# A minibinder for a dTTP/UTP pyrophosphatase

The surface this binder covers is a stretch of loop and strand beside several helices, where charged side chains surround a nonpolar patch. It belongs to a dTTP/UTP pyrophosphatase from unclassified Bacillota, and the sequence may be one domain of the enzyme.

Target: MFILASKSPRRAELLKKIYNKEFIIDPTDADESKIKNIDPSDTSLAIALLKMNEAIKKHPNDTILTADTIVIQNGTIYGKPKTKVDAINMLNNLGGVPHQVITGYAIAINGKIVVQNKTVTNLTLKRMSSNEIENYIATGSPFDKAGGYGIQDTEYIKTDKIDGSFANVMGLPIEDLKQEFIKLKI

Starting binder, with three helices and 69 residues: QEEEESEEERFERQKRNLRRFFETMGINATEEDLDAYVMQRRGMRMSRRERRVAKRLLRKFRRALRESR

A model of the two together, with the target as the first chain:
Amino acid sequence: MFILASKSPRRAELLKKIYNKEFIIDPTDADESKIKNIDPSDTSLAIALLKMNEAIKKHPNDTILTADTIVIQNGTIYGKPKTKVDAINMLNNLGGVPHQVITGYAIAINGKIVVQNKTVTNLTLKRMSSNEIENYIATGSPFDKAGGYGIQDTEYIKTDKIDGSFANVMGLPIEDLKQEFIKLKI
Amino acid sequence: QEEEESEEERFERQKRNLRRFFETMGINATEEDLDAYVMQRRGMRMSRRERRVAKRLLRKFRRALRESR
Repeated sequence: MFILASKSPRRAELLKKIYNKEFIIDPTDADESKIKNIDPSDTSLAIALLKMNEAIKKHPNDTILTADTIVIQNGTIYGKPKTKVDAINMLNNLGGVPHQVITGYAIAINGKIVVQNKTVTNLTLKRMSSNEIENYIATGSPFDKAGGYGIQDTEYIKTDKIDGSFANVMGLPIEDLKQEFIKLKI
Repeated sequence: QEEEESEEERFERQKRNLRRFFETMGINATEEDLDAYVMQRRGMRMSRRERRVAKRLLRKFRRALRESR
């Protein structure tokens, strides 16, 4: 059986586009406090591997996919904004300057990790005016998203540059994962 | 990194990435569709026709995501 060990509805929707069979959604908790003294750009892969180690215990004879996505600029990882001021600051900090979206992912087959990788998309958002930021925040959409933005919010989020997987920015690099599935005959 | 990317190069790169994305999603998009959609995503000035084309592709994309729920 194929197990998606993620609670992200977006990852489930994206996976359905490259995996035409049934899969089970069974999220796994990971103790992220164990991740110390690493390059911040490797954080999402480290989290995906922690999730995988727990998921293998529950599903030792299955195929498992874990993933984690971060927004990072100059070594700073942006989480979800906690307040309106946080969201304003994130959108101002990220707008008009390059940053990265990095998804770490892992695939295990019968308890053996056969893929572990990260996908980087280099991204520059078009700078938003204060009024545009206020209108976007009023939707509530920034507060459940790393970096305070979702690329799917096409009315508000405009892009100056995208280099790499577009789906990666949404949380799962299905363009690249499709190739992995082909190689693994999944 | 050795040379500054022009606006035309940024447009074509974004178009290439979106073409790959839509192909993976199983969404048919003509070159006209992709041009209009990239213009919309970049916040560029658009004709009435271009806005209509971009909205049509956006509806296909949204429908594809909702149908996979």

All structures and binding outcomes here are computed, not measured. Each trial makes replacements in the incumbent, the best design so far.

Trial 1. Grafting R20D and S68A onto the incumbent greatly loosens its predicted grip. The binder's R20, in helix 1, lies against target E175 and forms a salt bridge with D176, while its S68 makes no steady contact. The variant cannot be placed reliably. Aspartate facing two acids is the likely problem.

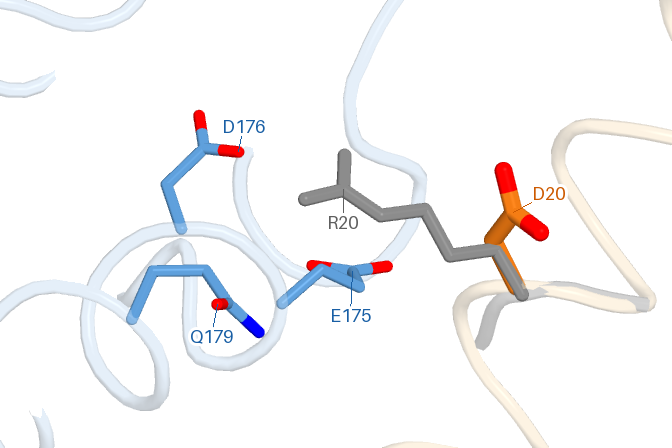
R20D on the incumbent's pose near target E175 and D176, with the old side chain gray, the new one orange and target residues blue. Only one of the repeated predictions is pictured each time, with dashes for its possible hydrogen bonds; a bond that most other predictions lack is treated as absent in the text.

Trial 2. Carrying R13Q and F21Y, the design is predicted to bind far more weakly. In helix 1, binder R13 pairs with target D163, and binder F21 nestles against target F166, A167, M170 and E175. No dependable pose emerges. Tyrosine's hydroxyl may suit this largely nonpolar patch poorly, though a charge pair is also removed.

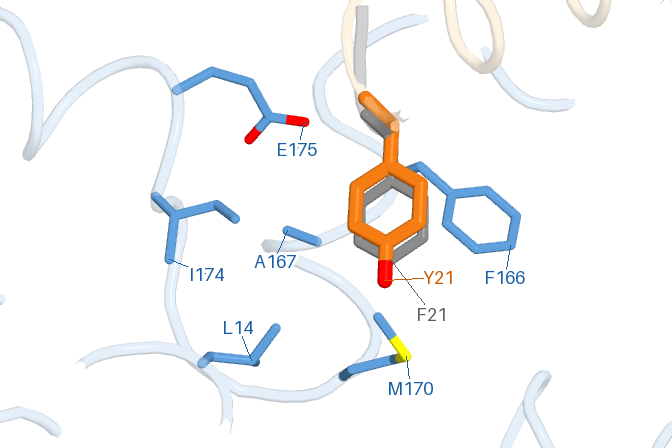
F21Y near target F166, A167 and M170.

Trial 3. With F21W and R69W, the binder is expected to hold the target much less firmly. Its placement becomes uncertain. The binder's terminal R69 has no steady partner to lose, so suspicion falls on position 21, where tryptophan may be too bulky.

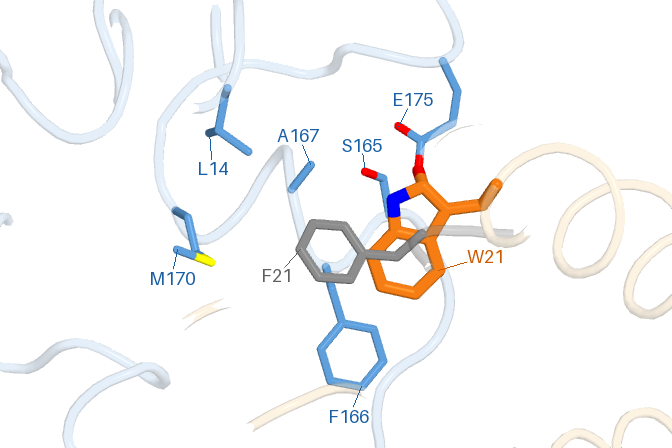
F21W near target F166, A167 and M170.

Trial 4. Here F21H and Q40N lower predicted binding sharply. Binder Q40, in helix 2, hydrogen-bonds to the backbone of target T154 and, through its own backbone, to K158. The variant's contacts are unresolved. Histidine brings polarity to the nonpolar patch and asparagine has less reach, so either could matter.

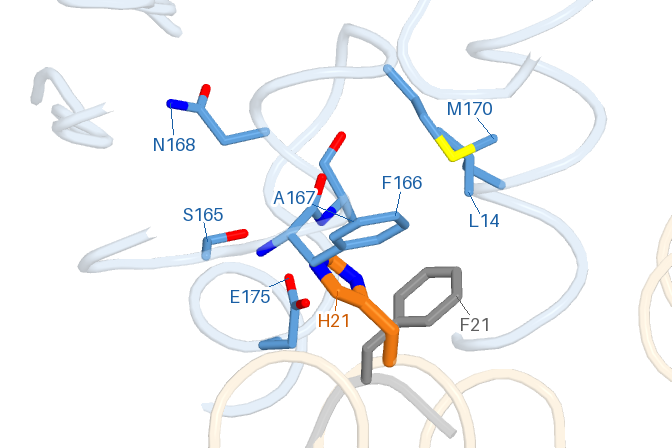
F21H on the incumbent's pose, near target F166, A167 and M170.

Trial 5. The modelled effect of R13W and M25Y is a large drop in binding. Tryptophan cannot keep the salt bridge to target D163, and tyrosine replaces a flexible helix 1 methionine resting against target K17 and I174. Crowding is plausible, but there is no trustworthy pose to show it.

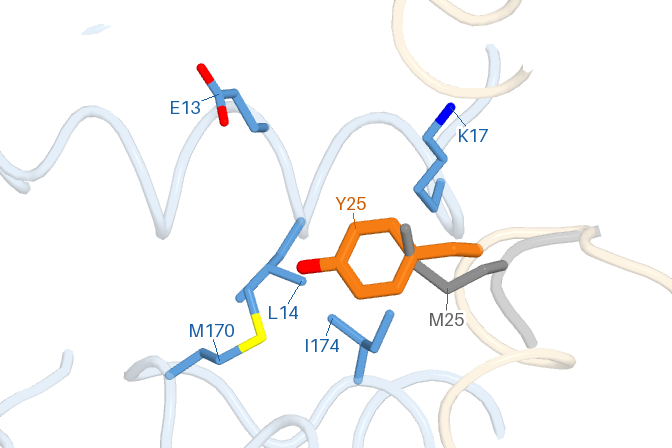
M25Y on the incumbent's pose, near target K17 and I174.

Trial 6. The prediction for R10M and R62Q is a loss. Binder position 10, in helix 1, trades its salt bridge with target D160 for contact with K161, and position 62, in helix 3, stops grazing target T154. Binder Q40 also loses its hydrogen bonds, so the cost may lie away from the replaced residues.

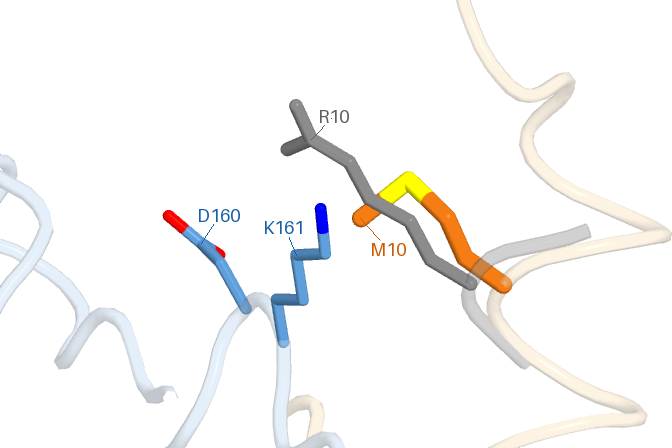
R10M near target D160 and K161.

Trial 7. Introducing E7G and R69M loosens the predicted grip. Binder E7 sits near the like charge of target D160, and binder R69 has no steady contact, so the old contacts do not explain the loss. The new pose is uncertain. Glycine may destabilize helix 1.

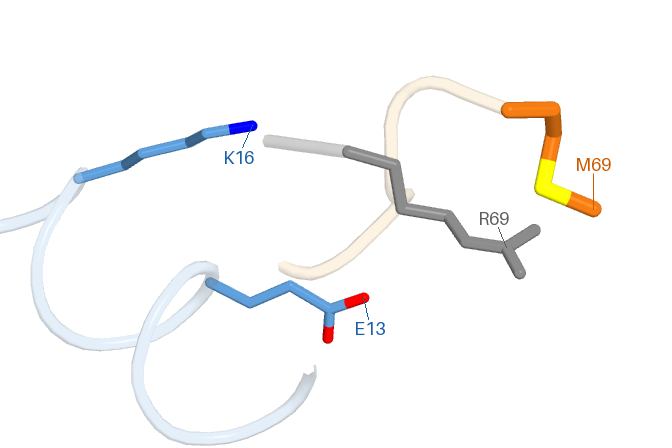
R69M on the incumbent's pose, near target E13 and K16.

Trial 8. Carrying N17H and A64S, the design is predicted to be a far stronger binder and becomes the incumbent. In helix 1, binder N17 hydrogen-bonds to the backbone of target I162 and G164. Histidine keeps the G164 bond, adds one to D163 and lays its ring against both. In helix 3, serine adds a side-chain hydrogen bond to target K17. Either replacement, or both, could account for the gain.

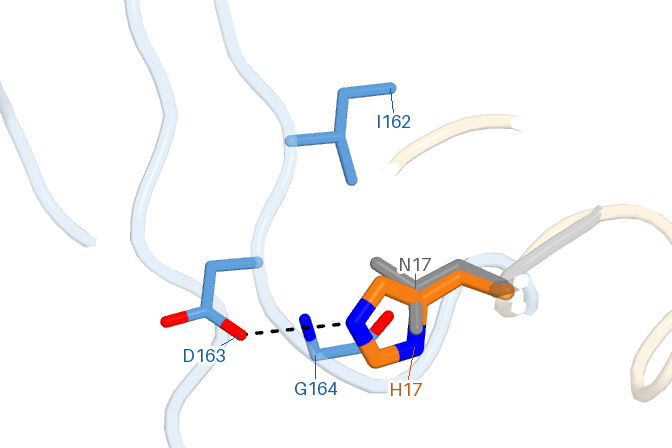
N17H near target I162, D163 and G164.

Trial 9. With Q14M and H17D, the binder is expected to hold less firmly. Methionine, in helix 1, touches target I162 and F166 but drops glutamine's hydrogen bond to T159. Aspartate keeps the bond to target G164, yet puts a negative charge beside D163, where repulsion is a reasonable suspect.

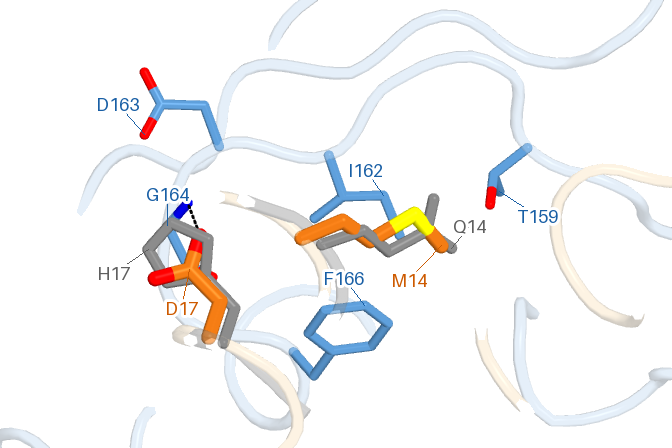
H17D and Q14M near target T159, I162, D163, G164 and F166.

Trial 10. Here Y37F and R41M, both in helix 2, raise predicted binding and are carried forward. Phenylalanine settles against target T154, which tyrosine only brushes. Methionine gives up arginine's hydrogen bonds to the backbone of target I151 and I157 and lies against I151 and F166, while its backbone still bonds to T159. Better nonpolar packing probably helps, though the replacements share the credit.

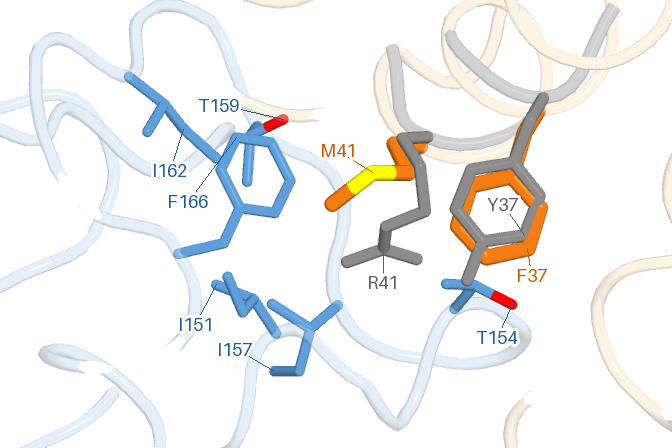
R41M and Y37F near target I151, T154, T159 and F166.

Trial 11. With F21L and R66K, modelled binding is comparable to the incumbent's, so neither is kept. Leucine covers target F166, A167 and M170 as phenylalanine does, suggesting that position 21 needs a fitting hydrocarbon, aromatic or otherwise. In the binder's tail, lysine still touches target E13 but loses the salt bridge.

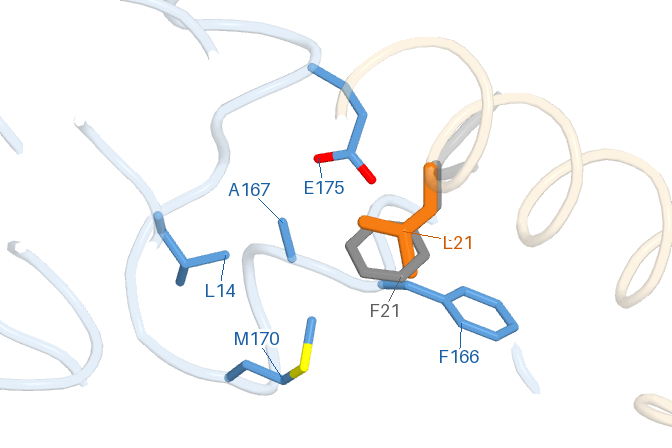
F21L near target F166, A167 and M170.

Trial 12. The prediction for Q14A and S68G is no real change, and the incumbent stays. Alanine loses the hydrogen bond to target T159 and most contact with I162 and F166, while glycine gains a backbone bond to target E13. Binder Q14 looks dispensable, unless that new bond compensates.

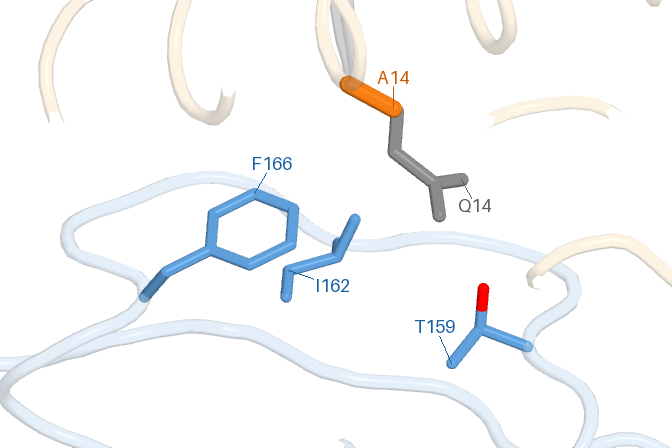
Q14A near target T159, I162 and F166.

Trial 13. Grafting on Q40M and S68G leaves the predicted grip about the same, and both are dropped. Methionine still rests against target T154 without the hydrogen bonds to T154 and K158, and glycine makes no steady contact. Packing may be enough at binder position 40.

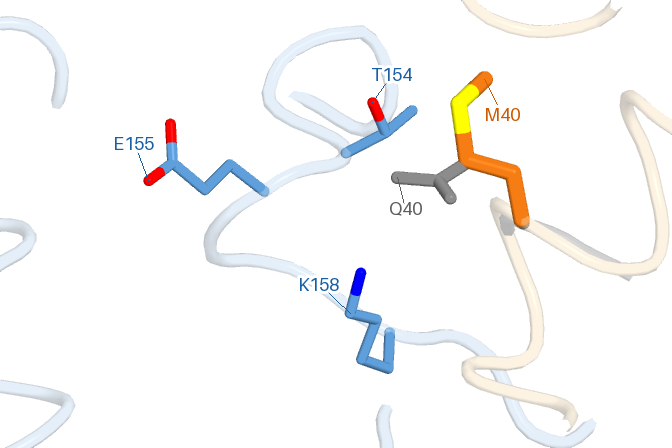
Q40M near target T154 and K158.

Trial 14. Carrying R13K and H17Y, the design is expected to bind much like the incumbent, which remains. Lysine preserves the salt bridge to target D163. Tyrosine loses the bond to target G164 but still hydrogen-bonds to D163 and covers D163, G164 and F166. Either polar ring seems to serve.

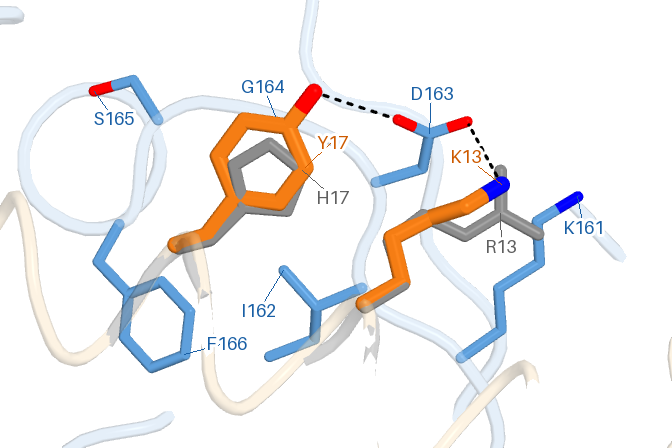
H17Y and R13K near target D163, G164 and F166.

Trial 15. With R10E and R13L, the binder is predicted to hold just about as firmly, and neither is retained. The salt bridges to target D160 and D163 both disappear. Glutamate instead touches target K161 and hydrogen-bonds to the I162 backbone, while leucine lies against D163. These bridges appear replaceable, so their removal alone may not explain trials 2, 5 and 6.

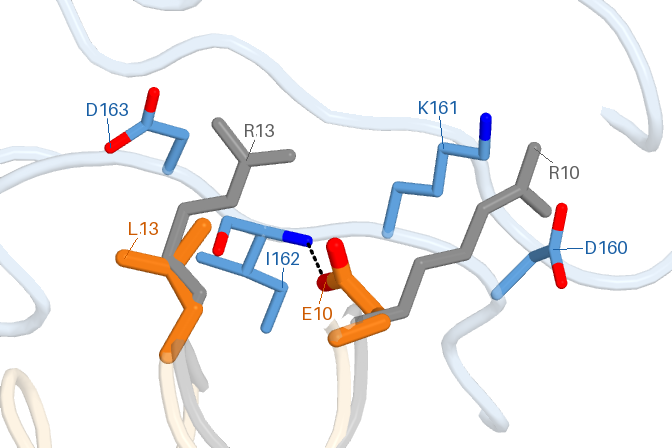
R13L and R10E near target D160, K161, I162 and D163.

Trial 16. Here R20L and R42T lower predicted binding steeply. Leucine still touches target E175 but cannot pair with D176. Binder R42, in helix 2, hydrogen-bonds to target K126 and the D160 backbone, whereas threonine makes only glancing contacts. Binder R10 and Q14 lose polar contacts too. The result fits trial 1, although neither trial isolates R20.

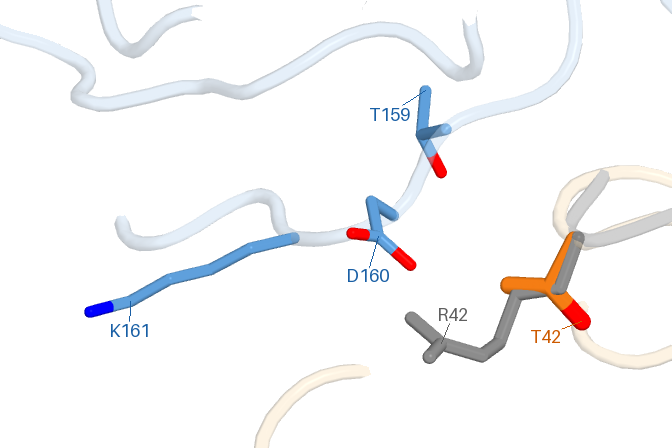
R42T near target T159, D160 and K161.

Trial 17. The modelled effect of L65F and R66K is negligible, so the incumbent stands. In helix 3, phenylalanine extends leucine's contact with target L14 to the target's R10, E13 and M170, while lysine loses steady contact. The two may cancel, or this edge may matter little.

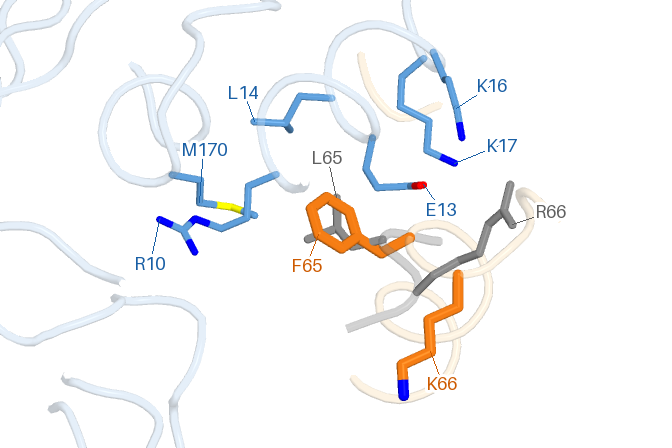
L65F and R66K near target R10, E13, L14 and M170.

Trial 18. The prediction for L18V and N28P is essentially no change, and neither is kept. Valine, in helix 1, still reaches target F166, although binder Q14 and H17 lose touch with it. Binder position 28 lies in a loop and has no steady partner before or after.

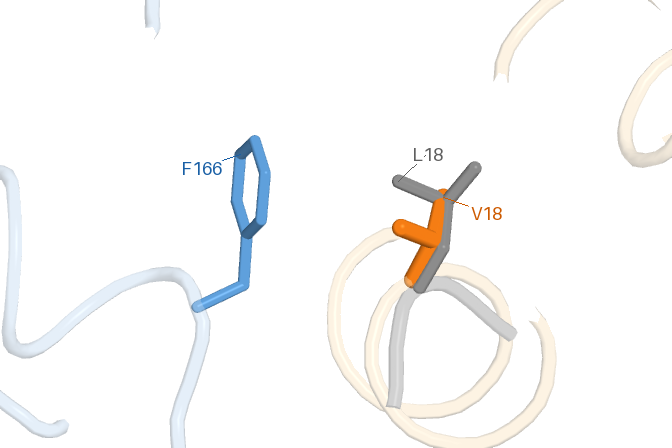
L18V near target F166.

The best design comes from trial 10 and carries N17H, Y37F, R41M and A64S. It has a confidently modelled interface and is predicted to bind far better than the start.

Final binder: QEEEESEEERFERQKRHLRRFFETMGINATEEDLDAFVMQMRGMRMSRRERRVAKRLLRKFRRSLRESR

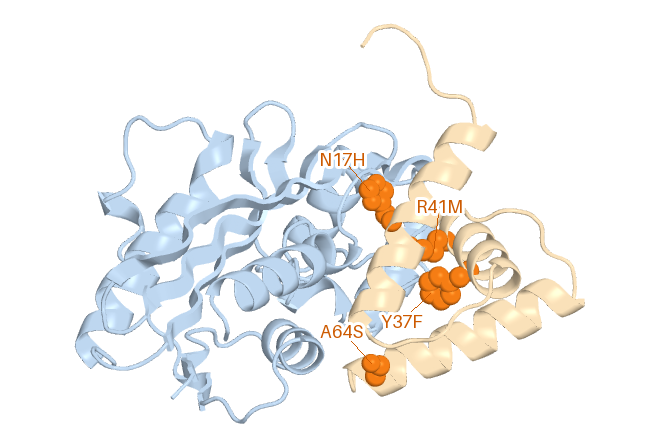
The final complex, with the target pale blue, the binder pale orange and side chains that differ from the start as orange spheres.

What this target wants must be inferred from paired replacements. The predictions favor nonpolar cover around target F166, with phenylalanine or leucine at binder position 21, leucine or valine at 18, and methionine at 41 alongside phenylalanine at 37. They also favor a hydrogen-bonding ring at binder position 17 facing target D163, serine at 64 facing target K17, and keeping the arginines at 20 and 42, which meet target D176 and D160. Binder positions 10, 13, 14, 40, 65 and 66 tolerate some variation. The predictions argue against aspartate at binder positions 17 and 20, where it faces target acids, and against polar or oversized rings at 21.